Side-chain swaps in a minibinder against a Nif11 domain-containing protein

The target was a Nif11 domain-containing protein from Synechococcaceae.

Target sequence: MTEGSFPNLEALPRGPLTMALMVQLEPPPLRRLLKKGLRRGLSTAELRQCLDADWGLALESESASSLLKALQDRRWFISSADADVWKTHLGS

Starting binder sequence: SAKVELVKERVRDMYRDTPELGQTLLRMIDLVANGKPAESVRRVLIEARASKDEARELGQYIAGLFPFAGINDPRLYREVQAVFRELSQ

Predicted complex (target, then binder):
Amino acid sequence: MTEGSFPNLEALPRGPLTMALMVQLEPPPLRRLLKKGLRRGLSTAELRQCLDADWGLALESESASSLLKALQDRRWFISSADADVWKTHLGS
Amino acid sequence: SAKVELVKERVRDMYRDTPELGQTLLRMIDLVANGKPAESVRRVLIEARASKDEARELGQYIAGLFPFAGINDPRLYREVQAVFRELSQ
Repeated sequence: MTEGSFPNLEALPRGPLTMALMVQLEPPPLRRLLKKGLRRGLSTAELRQCLDADWGLALESESASSLLKALQDRRWFISSADADVWKTHLGS
Repeated sequence: SAKVELVKERVRDMYRDTPELGQTLLRMIDLVANGKPAESVRRVLIEARASKDEARELGQYIAGLFPFAGINDPRLYREVQAVFRELSQ
């Protein structure tokens, strides 16, 4: 979806997240989320803020759960089991 | 090139909440796309006072730029990657 709304989760590419792939992702809020997860990552509070600000979604919503599952299944965006952090993992 | 301009547009949006880091990245994209020496990239990073984590992040973007934009300059690639490796240690 190219209108800046919610990503087409089924259409997301498979494989490692590279810079080349990330700059091509749609919509813009998805690119911004993955950028914010670089380096130090996002706390759960910061993730809630991003989801609300860009999509009006609660973290517990079905849409947010589906988004996060799609990103985690691809190993692009992963939380620690016991940490309050979500990080973007760039691959090769 | 059209691909370089696309990357720059996406960088402006992705880095809108950290504009100084975004501007640093945009400068380095221009330097690399124009075949400037790796020392010009080092100078930009030093002048920006990029932290080790920032240098690592920007280096990942610049490394990906070469294949994405079709920049076939293996010597420049190696020299630029050495700069980022040094400044991200």

Every structure and binding effect described here was predicted by computer, not measured.

The first mutant, F68Y in the binder's fourth helix, was predicted to strengthen binding. Tyr68 lay against the target's Ala20, Val23 and Gln24, just as Phe68 had. Its added hydroxyl may suit the polar edge of this patch, although no new contact explained the gain. The swap was kept.

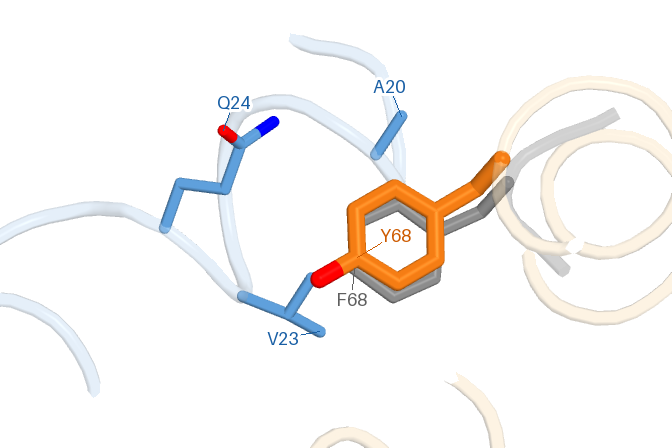
F68Y beside target Ala20, Val23 and Gln24, with the old side chain gray, the new one orange and target residues blue. In every panel, a dashed line is a polar contact in that particular model; only those that persist from model to model count as bonds in the text.

Made on that design, L65Y in the same helix was predicted to weaken binding. Leucine and tyrosine both touched the target's Met19, so the contacts gave no clear reason, though the rigid ring may have fitted less well. Leu65 stayed.

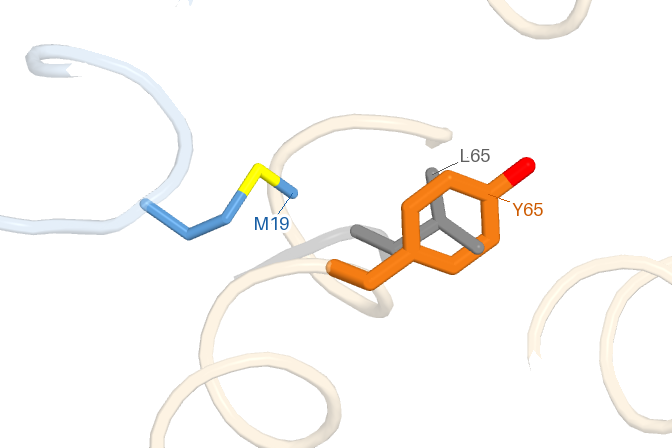
L65Y beside target Met19.

R10Q, in the first helix, was predicted to weaken binding greatly. Arg10 had rested against the target's Val23 and Arg31, hydrogen-bonded to the Val23 backbone and formed a salt bridge with target Glu26. The mutant could not be placed reliably and was dropped. Glutamine, shorter and uncharged, probably could not replace those interactions.

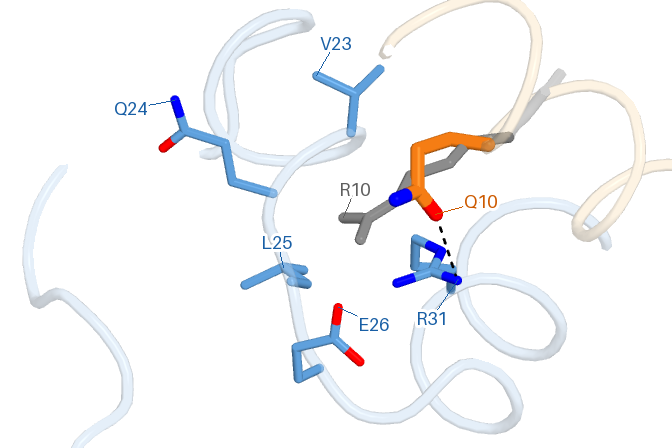
R10Q among target Val23, Glu26 and Arg31.

A large predicted weakening also followed M14Q, one turn further along. Met14 had nestled against the target's Met22, Arg31 and Lys35, whereas the mutant had no dependable modelled position. A polar amide is presumably a poor partner for methionine and the hydrocarbon stems of arginine and lysine. Met14 was retained.

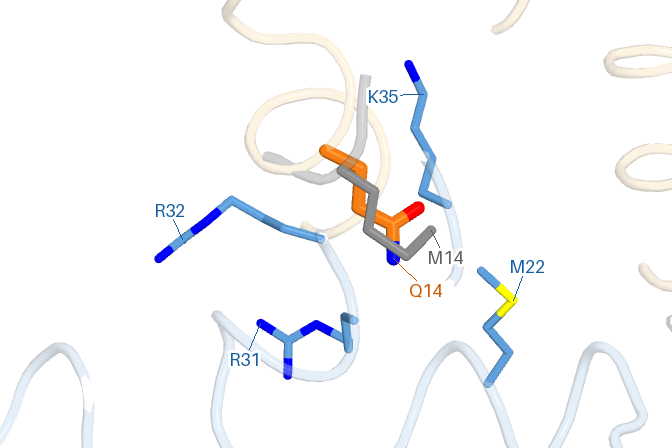
M14Q among target Met22, Arg31 and Lys35.

Back at position 10, R10D was predicted to weaken binding sharply and was discarded. How this mutant sat on the target was uncertain, but aspartate lacks arginine's reach, cannot donate its hydrogen bond to target Val23, and carries the same charge as target Glu26.

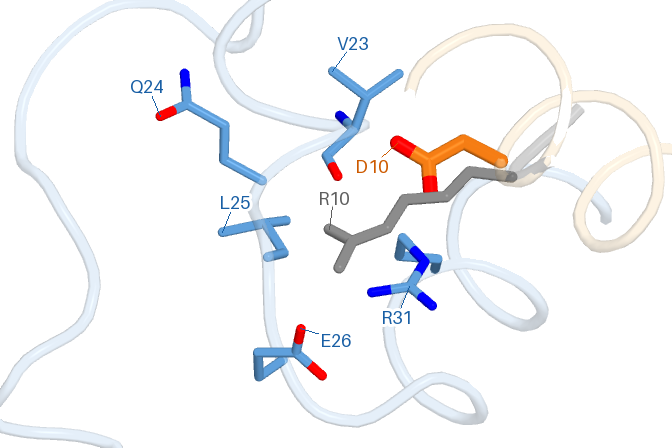
R10D, overlaid on the earlier design's pose, with target Val23, Glu26 and Arg31.

D53N, in the fourth helix, weakened predicted binding greatly. Asp53 had leaned on the target's Arg39, while Asn53 made no lasting contact, and the binder's Glu54 gained a salt bridge to that arginine. The negative charge at position 53 may have mattered even without a salt bridge of its own, and Asp53 was kept.

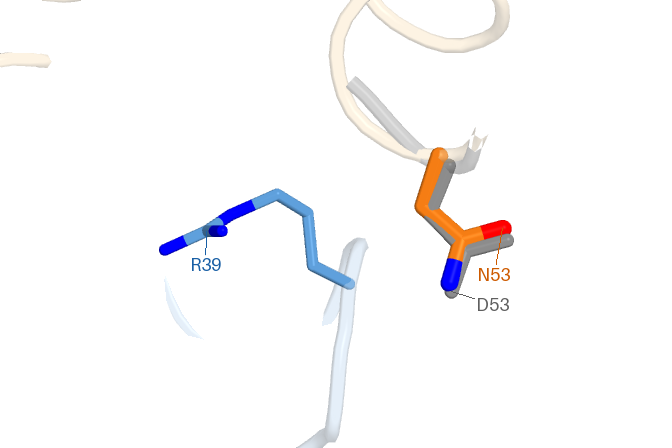
D53N beside target Arg39.

With E57D, a turn further on, binding was predicted to become much weaker. Glu57 had touched the target's Leu38 and formed a salt bridge with its Arg39, but Asp57 only grazed target Met19, Leu38 and Leu90. The binder's Asp53, Leu65 and Tyr68 also lost contact with target Arg39, Met19 and Val23, respectively, although binder Glu54 gained a bridge to Arg39. The same charge on a chain one carbon shorter was apparently not enough, and Glu57 stayed.

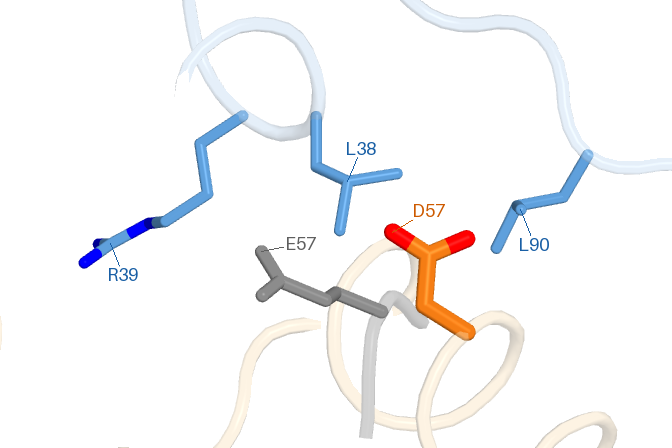
E57D near target Leu38, Arg39 and Leu90.

Y61R, also in the fourth helix, was predicted to weaken binding severely. In the best design so far, Tyr61 lay against the target's Met19, Leu38 and Leu90. The mutant yielded no trustworthy complex and was set aside. A charged group probably suited these nonpolar neighbours much less than an aromatic ring did.

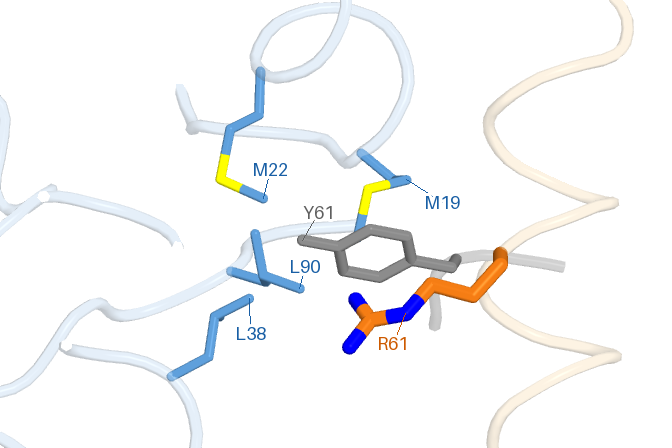
Y61R among target Met19, Met22, Leu38 and Leu90.

The charge reversal E57K brought a large predicted weakening and was not kept. No reliable bound arrangement emerged, but lysine would replace Glu57's salt bridge to target Arg39 with a likely repulsion. Together with E57D, this suggested that the position needed both negative charge and length.

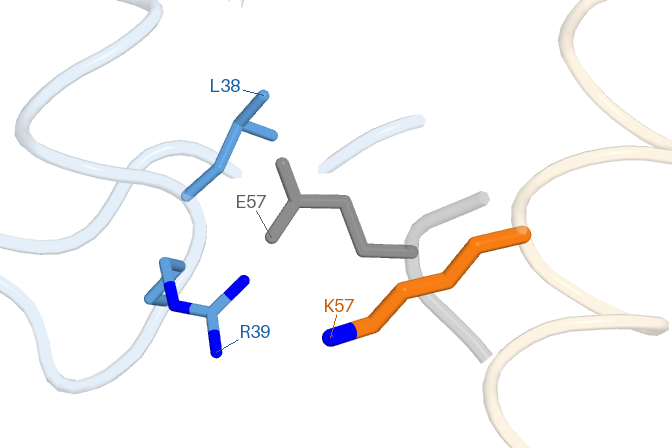
E57K near target Leu38 and Arg39.

L65A was predicted to weaken binding. Ala65 no longer held leucine's contact with target Met19, and the binder's Tyr68 lost target Ala20, although binder Tyr61 picked up target Val23. Since both a larger and a smaller residue had fared worse, the retained leucine seemed well sized for this spot.

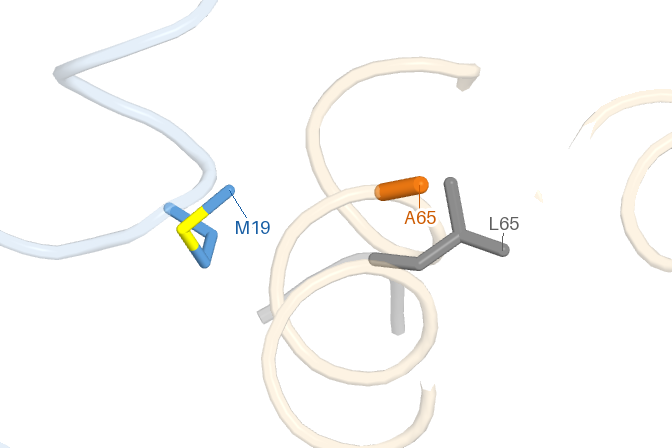
L65A beside target Met19.

T18E, in the loop after the first helix, was predicted to strengthen binding. Thr18 had hydrogen-bonded to the target's Lys35, and Glu18 formed salt bridges with both that lysine and target Arg39. A longer, negative side chain plausibly made better use of this positive patch. T18E/F68Y became the best design so far.

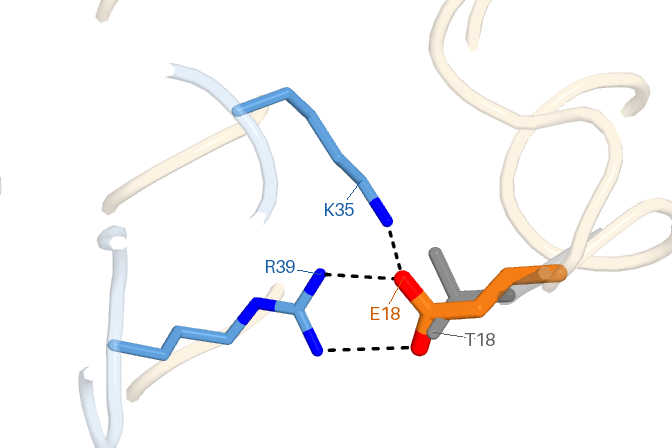
T18E near target Lys35 and Arg39.

V7F, in the first helix, was predicted to strengthen binding greatly. Val7 had only brushed the target's Val23, whereas Phe7 packed against it, probably filling space that valine left open. Elsewhere, the binder's Arg16 gained a salt bridge with target Asp54, and binder Tyr61 and Pro67 came against target Val23 and Ala20, respectively. Some of the benefit may therefore have come from a closer fit beyond the ring itself. V7F/T18E/F68Y was carried forward.

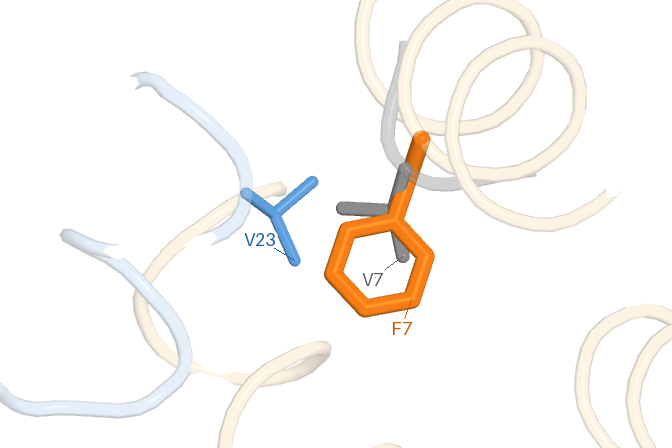
V7F beside target Val23.

Tried on this new background, R10D was again predicted to weaken binding greatly. This time Asp10 could be placed, and it formed a salt bridge with the target's Arg31. However, arginine's links to target Val23 and Glu26 were gone, and the binder's Tyr61 and Tyr68 lost target Leu38 and Ala20, respectively. Turning a like-charge pair into an attractive one apparently did not repay those losses, and Arg10 remained.

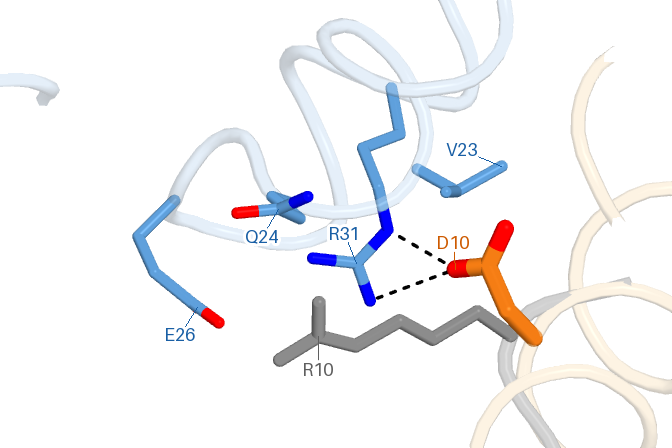
R10D among target Val23, Gln24, Glu26 and Arg31.

The loop swap D17E left predicted binding about the same. Either acid formed a salt bridge with the target's Lys36, while the binder's Tyr61 gained target Met22 and binder Pro67 lost target Ala20. A loop facing a flexible lysine can probably accommodate either length. The swap was not adopted.

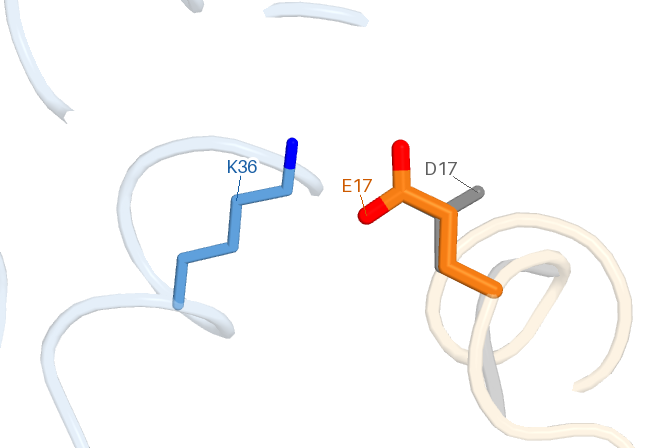
D17E beside target Lys36.

Y61W was predicted to make little difference to binding. Tyr61 had covered the target's Met19, Val23 and Leu38, whereas Trp61 covered its Met19 and Met22. The binder's Gln60 gained target Met19, but binder Arg16 and Pro67 lost target Asp54 and Ala20, respectively. Set beside Y61R, this suggested that the site tolerated another aromatic ring far better than a positive charge. Tyr61 stayed.

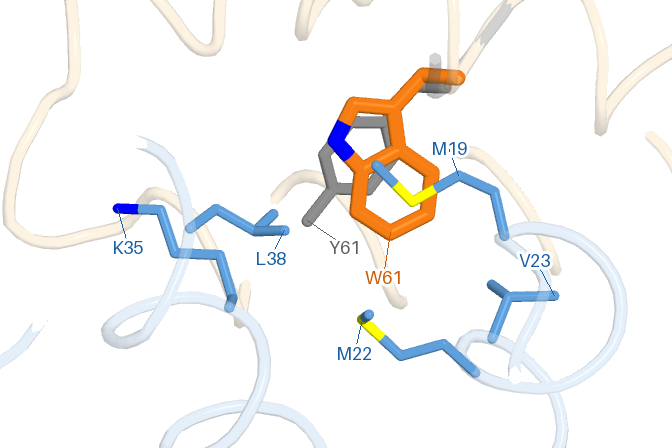
Y61W among target Met19, Met22, Val23 and Leu38.

Shortening a loop acid with E18D was predicted to weaken binding. Glu18 had bridged to the target's Lys35 and Arg39, but Asp18 scarcely reached Arg39. The binder's Glu54 traded packing on that arginine for a salt bridge, and binder Pro67 lost target Ala20. Glutamate's advantage over threonine thus seemed to depend on reach as well as charge, and Glu18 was retained.

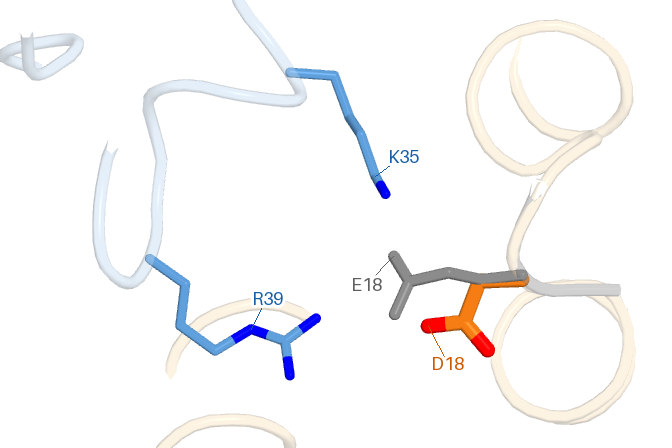
E18D near target Lys35 and Arg39.

The best design overall was V7F/T18E/F68Y. It was predicted to bind far more strongly than the starting design, and its interface was modelled with confidence.

Final binder sequence: SAKVELFKERVRDMYRDEPELGQTLLRMIDLVANGKPAESVRRVLIEARASKDEARELGQYIAGLFPYAGINDPRLYREVQAVFRELSQ

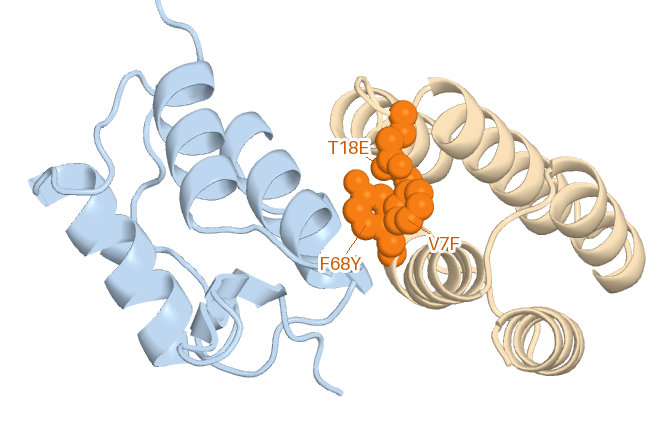
The whole final complex, with the target pale blue, the binder pale orange and the side chains changed by V7F/T18E/F68Y as orange spheres.

Taken together, the predictions favored a binder that covers the target's nonpolar patch around Met19, Ala20, Val23 and Leu38. On the binder, that meant phenylalanine at position 7, tyrosine or tryptophan at 61, leucine at 65 and tyrosine at 68. They also favored keeping binder Arg10, which reached target Glu26 and the Val23 backbone, and binder Met14, which lay against target Arg31 and Lys35.

Opposite the target's positive Lys35, Lys36 and Arg39, the predictions favored acids on the binder: glutamate at 18 and 57, aspartate at 53, and either at 17. They argued against shortening Glu18 or Glu57, neutralizing Asp53, putting a positive charge at 57 or 61, making position 14 polar, resizing Leu65, or giving up Arg10 merely because it sat near a like charge.